A binder for this MarR-family transcriptional regulator from Abiotrophia faces a mixed, largely helical surface. Aromatic and aliphatic side chains that favor burial lie among charged ones that need water or a polar partner. The starting design is an 81-residue minibinder. Nothing here has been assayed: all structures and effects on binding are a model's predictions.

Target sequence: MTQSPIDRRYIRLWDQQVCLFECYARRVGLQGKSLVILLWLYHSPNGCLQGYLAEKTQSTKQVVHATIKSWLAKGYVSLCSNTQDKRQKKVCLTPEGLAFAEPIISRLHAMEQAALADFSEQELDQLVALSARYVTALEAQMKEMTL

Starting binder: DDDDDDDDFALRWLQRFQEQQFIFFMRLMFIRISRIKKKASKKGNGDANEKEVEKVWNQYDKFWEKIKNIFKKLLKIFRKR

Modelled complex:
Amino acid sequence: MTQSPIDRRYIRLWDQQVCLFECYARRVGLQGKSLVILLWLYHSPNGCLQGYLAEKTQSTKQVVHATIKSWLAKGYVSLCSNTQDKRQKKVCLTPEGLAFAEPIISRLHAMEQAALADFSEQELDQLVALSARYVTALEAQMKEMTL
Amino acid sequence: DDDDDDDDFALRWLQRFQEQQFIFFMRLMFIRISRIKKKASKKGNGDANEKEVEKVWNQYDKFWEKIKNIFKKLLKIFRKR
């Protein structure tokens, strides 16, 4: 009687990746969730709604609010107008926020690119496709749970 | 967070699992975009990379929509509505 090797190996690999990411965040003076939010803002030159950031970073609205409030006080972000919904403001990195983010994000990307240097685009496409199939299959199994 | 029932534990476990998926694919997406931009810089212009970047964004958006729908359904199961 053997447990599925994919459950244990897959979870361990994911935990290792999250731990490495959080370790880097601590080294640069951030919490892991704050680093994820910074990554999204850095790659969103037109800004992001706080609700969008909470959704895309899998963070609570409270965590996003606290992070943005702190960075507003430090001058790293500003609130911009939102042409799609005037009741909600977009969050944008200021030039000072970009100067803060640039060395952090550039180093992270350089390390990650070096780690994947031998991977082809086809291998990365397969990785995405196989992971999506797994997530879809997991969703189906979770729907069968009574709880 | 004063909700201390058993559903709170199960929800926290599901959120951790979903967070791990988002972090992985977000990092992978940004790495792939960076590789496309590096190739374009080697050629001396960035015009060709915009379509390739959009392809990567679209792959991520499709995967994100699946994750979001799963999370929304799981929240309904745990909320008793």

Each mutant is compared with the parent, the best design up to that point. Replacements are always in the binder, and the partners they contact belong to the target.

## Mutant 1: I70S

Ile70, in the binder's second helix, has no assignable contacts because the starting design cannot be placed reliably. With serine there, predicted affinity rises, and the mutant becomes the parent. Ser70 packs against the target's Glu139 and hydrogen-bonds to it. A hydroxyl probably suits this acidic neighbor better than a branched hydrocarbon does.

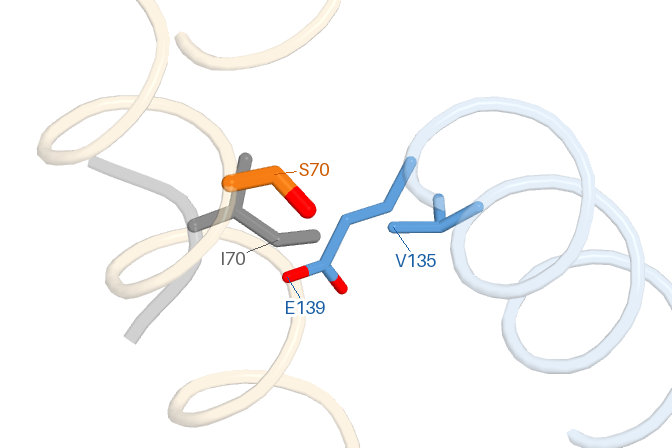
I70S near target Val135 and Glu139, with the old side chain gray, the new one orange and target residues blue. Only one of the repeated predictions is pictured each time, with dashes for its possible hydrogen bonds; the discussion ignores those that don't recur across predictions.

## Mutant 2: F22Y, R27Q, D61E

In the first helix, Phe22 rests on target Gln58, while Arg27 lies against Phe21 and Leu39 and forms a salt bridge with Glu112. Asp61, in the second helix, pairs with Lys56. The mutant underperforms in silico and is dropped. Its placement is uncertain; losing Arg27's charge is one possible cause.

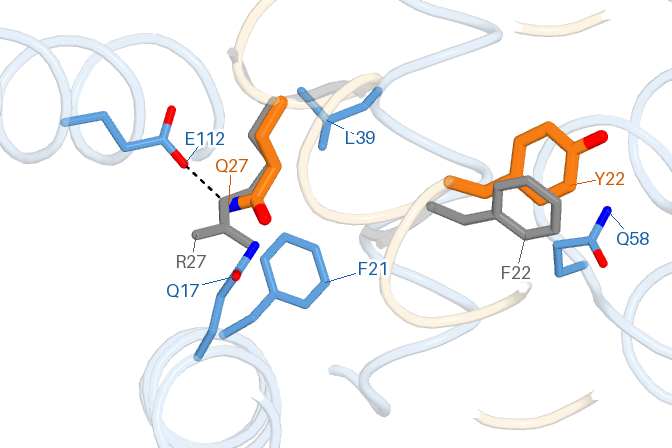
R27Q and F22Y with target Gln17, Phe21, Leu39, Gln58 and Glu112.

## Mutant 3: R32Y

Arg32, in the first helix, bridges the target's Glu121 and Asp125 and packs against Leu124. Predicted affinity falls, so the parent stays. No dependable binding mode remains, plausibly because a neutral ring cannot replace a guanidinium between two carboxylates.

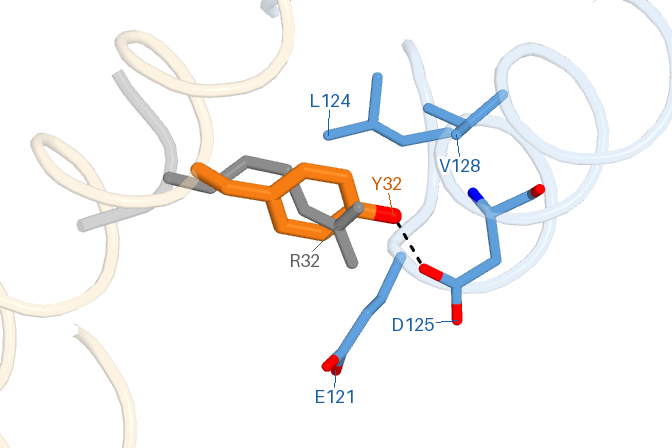
R32Y with target Glu121, Leu124, Asp125 and Val128.

## Mutant 4: F25P

Phe25 sits against target Trp14, Leu127, Val128 and Ser131. Proline is expected to hurt and is not kept. The model cannot settle on a complex, probably because proline both removes a large nonpolar surface and interrupts the first helix's backbone hydrogen bonds.

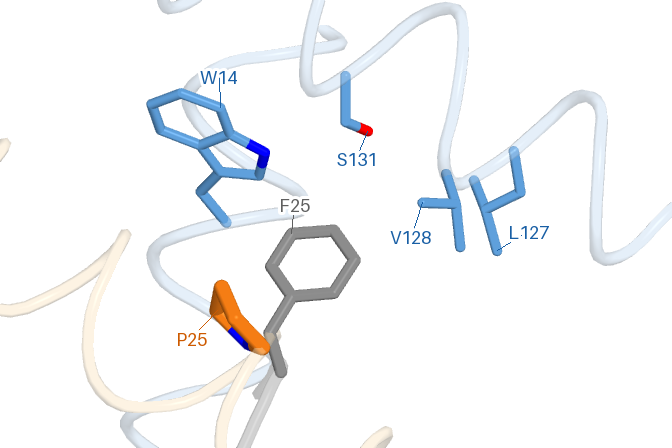
F25P with target Trp14, Leu127, Val128 and Ser131.

## Mutant 5: R27P, R35A, F63L, S70R

Arg27 pairs with target Glu112, and Arg35 with Glu121 while also hydrogen-bonding to the Leu116 backbone. Phe63 covers Ser131 and Ala132, and Ser70 bonds to Glu139. The set is predicted to be severely damaging and is discarded. The binder has no reliable position. Lost salt bridges and a helical proline are likely burdens, but their shares cannot be separated.

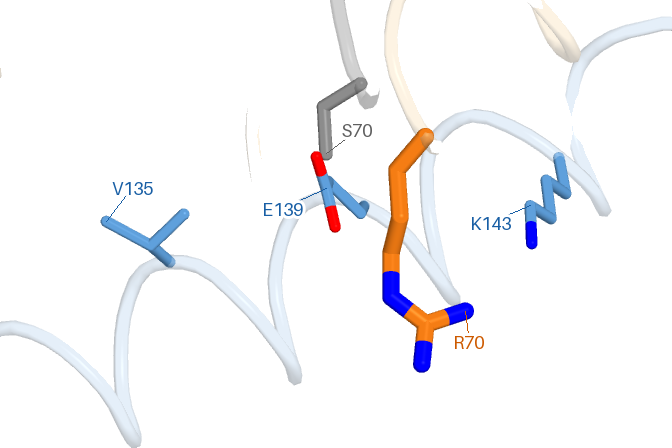
S70R with target Val135, Glu139 and Lys143.

## Mutant 6: W13F

Trp13, early in the first helix, contacts target Ile11 and Leu138. The replacement is predicted to be tolerated, without a gain, so tryptophan stays. Phe13 keeps only Ile11, while binder Phe17 gains Tyr10 and binder Phe25 loses Trp14. A smaller aromatic ring seems sufficient here.

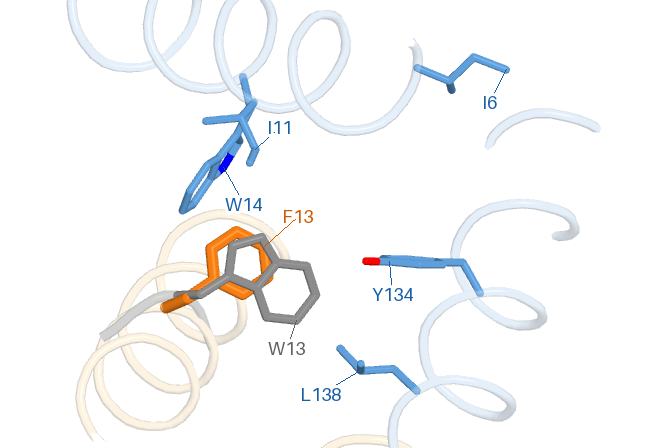
W13F with target Ile6, Ile11, Trp14, Tyr134 and Leu138.

## Mutant 7: M29Y, R32K, K68R

Met29 leans on target Trp40, Arg32 bridges Glu121 and Asp125, and Lys68 pairs with Glu55. Predicted affinity decreases, and the parent is retained. The complex is too uncertain to yield contacts. Position 32 may need arginine's shape as well as its charge, though either other replacement could be responsible.

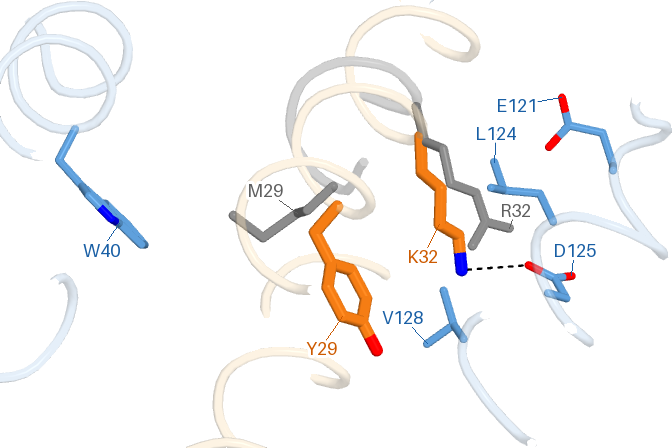
R32K and M29Y with target Trp40, Glu121, Leu124, Asp125 and Val128.

## Mutant 8: R16K, I31V, L74M

Arg16 forms a salt bridge with target Asp15, Ile31 packs against His109, Glu112 and Gln113, and Leu74 touches Met142. This mutant outperforms the parent in silico by a wide margin and takes its place.

Lys16 keeps the bridge, and Val31 gives up His109 but makes a backbone hydrogen bond to Gln113. Met74 spreads across Leu138, Glu139 and Met142, while binder Ile67 and Ile77 gain Ala132 and Met142, respectively. Flexible methionine may seat the second helix better, although its effect is not isolated.

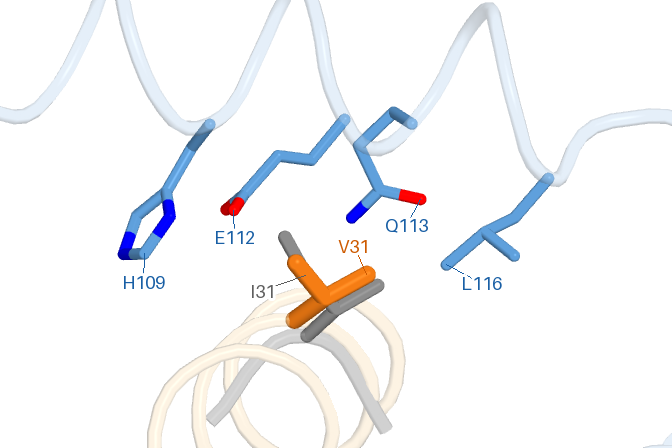
I31V with target His109, Glu112, Gln113 and Leu116.

## Mutant 9: Q18R, M26T, D61E, W64F

Gln18 grazes target Gln58, and Met26 contacts Val36, Leu39 and Trp40. Asp61 pairs with Lys56, against which Trp64 also packs. Predicted affinity increases, and all four replacements are carried forward.

Arg18 packs against Gln58 and hydrogen-bonds to it, and Glu61 preserves the salt bridge. Thr26 retains only Trp40, and Phe64 hardly reaches Lys56. Arginine's longer reach may outweigh the lost packing. D61E also appears in mutant 2, so its own effect is unresolved.

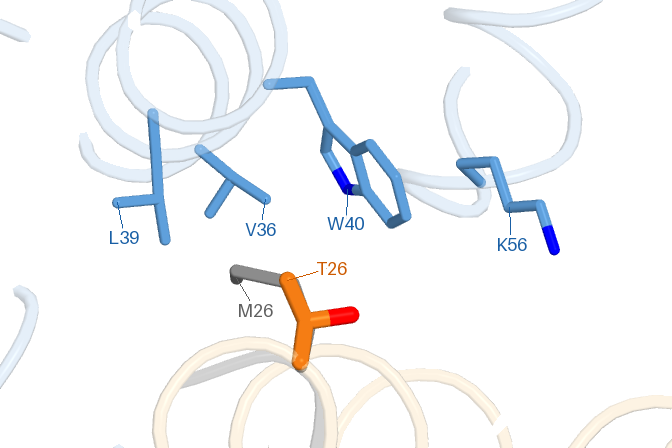
M26T with target Val36, Leu39, Trp40 and Lys56.

## Mutant 10: F17L, F22S, F71A

Phe17 nestles among target Tyr10, Trp14 and Tyr134, Phe22 rests on Gln58, and Phe71 covers Val135. Predicted affinity falls steeply, and the mutant is set aside.

Leu17 only brushes Leu138, Ala71 scarcely meets Gln58, and Ser22 bonds to the Lys56 backbone. Binder Arg18 switches from Gln58 to Glu139, and binder Lys16 loses Asp15. Removing three rings apparently shifts the interface, and the new polar contacts do not compensate.

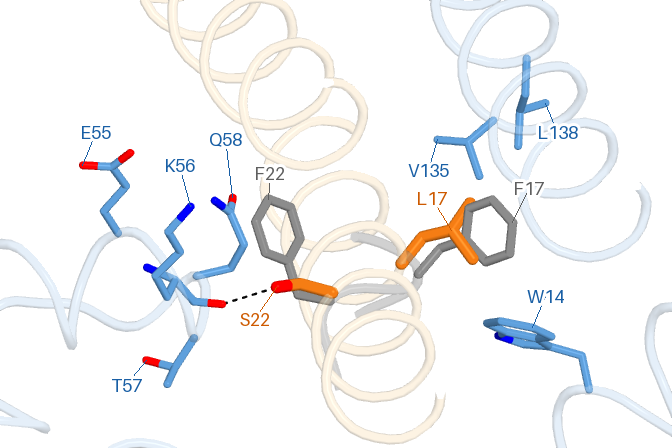
F17L and F22S with target Trp14, Lys56, Gln58, Val135 and Leu138.

## Mutant 11: V31A, Q59K, R81N

Val31 lies against target Glu112 and Gln113, Gln59 hydrogen-bonds to Asp125, and the terminal Arg81 skims Thr146. Predicted affinity is essentially unchanged, so the parent stands. Ala31 makes a backbone hydrogen bond to Gln113, Lys59 forms a salt bridge with Asp125, and Asn81 has no lasting partner. Losses elsewhere, including binder Arg35's bond to Leu116, may offset the new bridge.

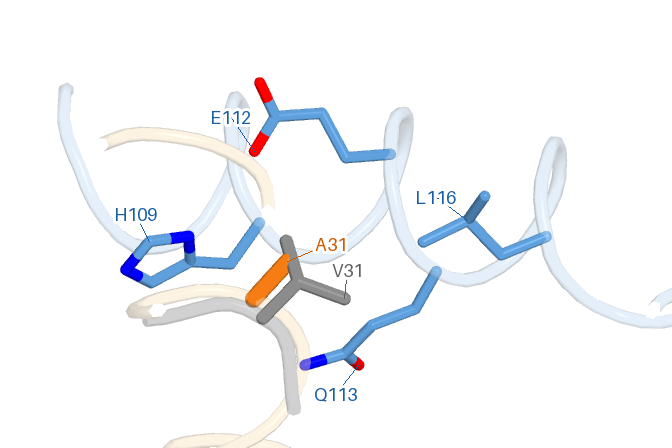
V31A with target His109, Glu112, Gln113 and Leu116.

## Mutant 12: Q21L

The binder's Gln21 packs against target Trp14. Leucine is predicted to be tolerated but offers no advantage and is not adopted. It meets the same ring, suggesting that this contact does not depend on the amide. Elsewhere, small gains accompany the loss of binder Ser70's packing against Glu139.

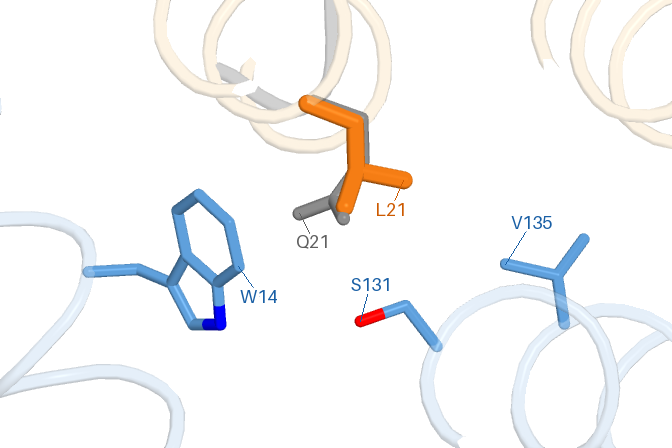
Q21L with target Trp14, Ser131 and Val135.

## Mutant 13: I67F, K73H, I77K

Along the second helix, Ile67 touches target Val135, Lys73 pairs with Glu139 despite nearby Lys143, and Ile77 contacts Met142, Lys143 and Thr146. The combination is expected to hurt badly and goes no further.

Phe67 still meets Val135, but His73 has no stable partner and Lys77 reaches only Leu147. Losing the salt bridge while putting a charge at a packing position probably unseats this end of the helix.

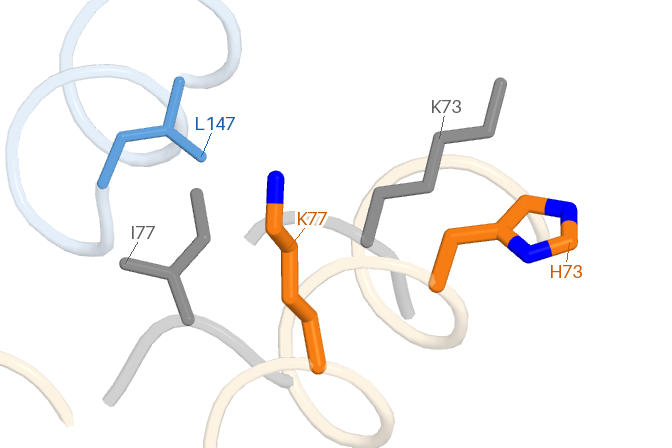
I77K and K73H with target Leu147, the old binder overlaid on the new pose.

## Mutant 14: E19N, Q20A, S34D

Glu19 pairs with target Lys33. Gln20 packs against Trp14 and Val18 and bonds to Asp15, while Ser34 lies at the fringe of His109, His43 and Gln113. The mutant matches the parent in silico and does not displace it. Asn19 hydrogen-bonds to Lys33, Ala20 keeps Trp14, and Asp34 packs against His109. These positions appear forgiving, at least in combination.

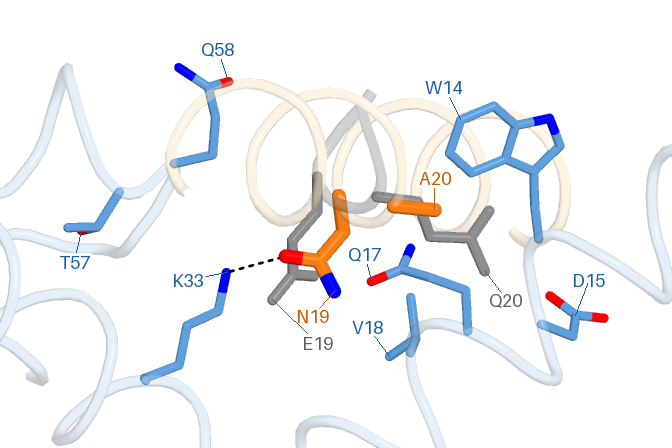
Q20A and E19N with target Trp14, Asp15, Val18 and Lys33.

## Mutant 15: F17W, E19K, F24I, F78Y

Phe17 contacts target Tyr10, Trp14 and Tyr134, and Glu19 pairs with Lys33. Phe24 lies on Trp14, Gln17 and Leu127, and Phe78 on Met142 and Met145. Predicted affinity decreases, leaving the parent in place.

Trp17 trades Tyr10 for Val135, Ile24 trades Leu127 for Val18, and Tyr78 trades Met145 for Leu147. Lys19 loses Lys33, which would now repel it. Charge reversal and altered packing could both contribute.

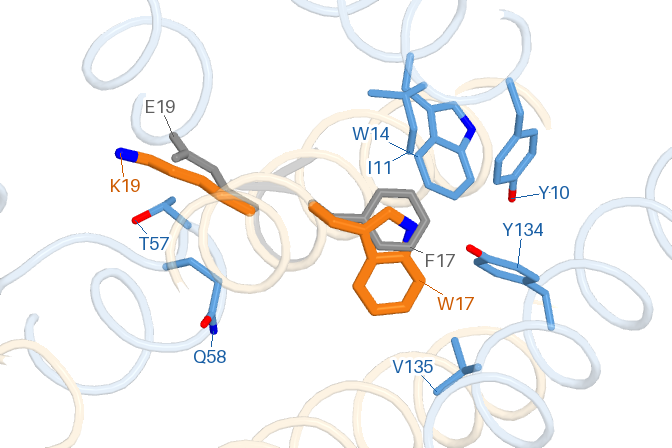
F17W and E19K with target Tyr10, Trp14, Gln58, Tyr134 and Val135.

## Mutant 16: L14F, L28V, M74L

Leu14 touches target Met142, Leu28 touches Leu124, and Met74 spans Leu138, Glu139 and Met142. The mutant underperforms in silico and is not retained.

Phe14 spreads over Val135, Leu138, Glu139 and Met142, Val28 adds Val128, and Leu74 exchanges Leu138 for Lys143. Binder Lys16 and Gln20 both lose their bonds to Asp15, so the extra packing may come at the expense of fit elsewhere. The result is consistent with a preference for Met74 but does not establish it.

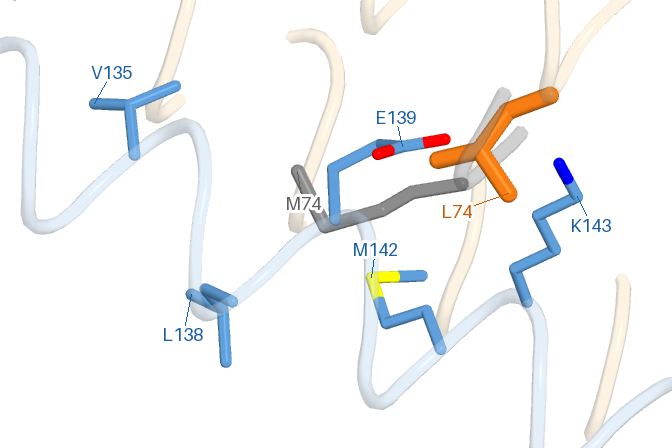
M74L with target Val135, Leu138, Glu139, Met142 and Lys143.

## The best design and what the target favors

Mutant 9 is the best overall, carrying I70S, R16K, I31V, L74M, Q18R, M26T, D61E and W64F. It far outperforms the starting design in silico, and its interface is modelled with confidence.

Final binder: DDDDDDDDFALRWLQKFREQQFIFFTRLMFVRISRIKKKASKKGNGDANEKEVEKVWNQYEKFFEKIKNSFKKMLKIFRKR

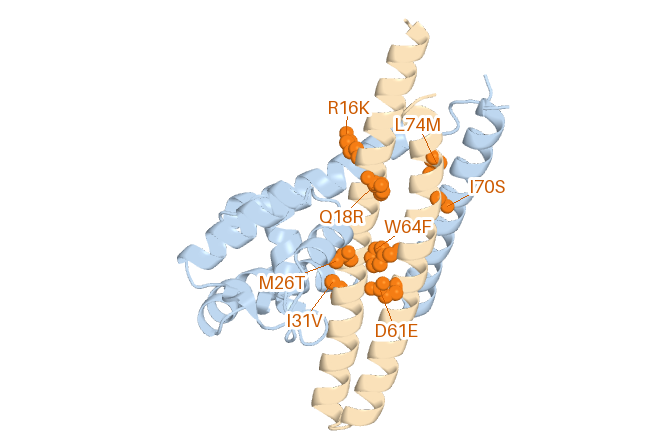
The final complex, with the target pale blue, the binder pale orange and side chains that differ from the start as orange spheres.

The predictions favor two helices with a broad nonpolar face. On the first, binder Phe17, Phe24 and Phe25 cover the target's patch around Trp14, Leu127 and Tyr134. On the second, binder Ile67 and Phe71 meet Val135, while Met74, Ile77 and Phe78 gather around Met142.

The target's acids favor polar or positive partners: Ser70 and Lys73 for Glu139, Arg32 for Glu121 and Asp125, Arg35 for Glu121, and Arg27 for Glu112. Single replacements support Ser70, Phe25 and Arg32, whereas the other assignments rest on contacts and grouped changes. Binder positions 13 and 21 accept some variation, as 20, 31 and 34 appear to.

The predictions argue against proline within the first helix, stripping several aromatic rings at once, and giving up the arginines that face acids. They also suggest avoiding positive charge at binder position 77 or opposite the target's Lys33.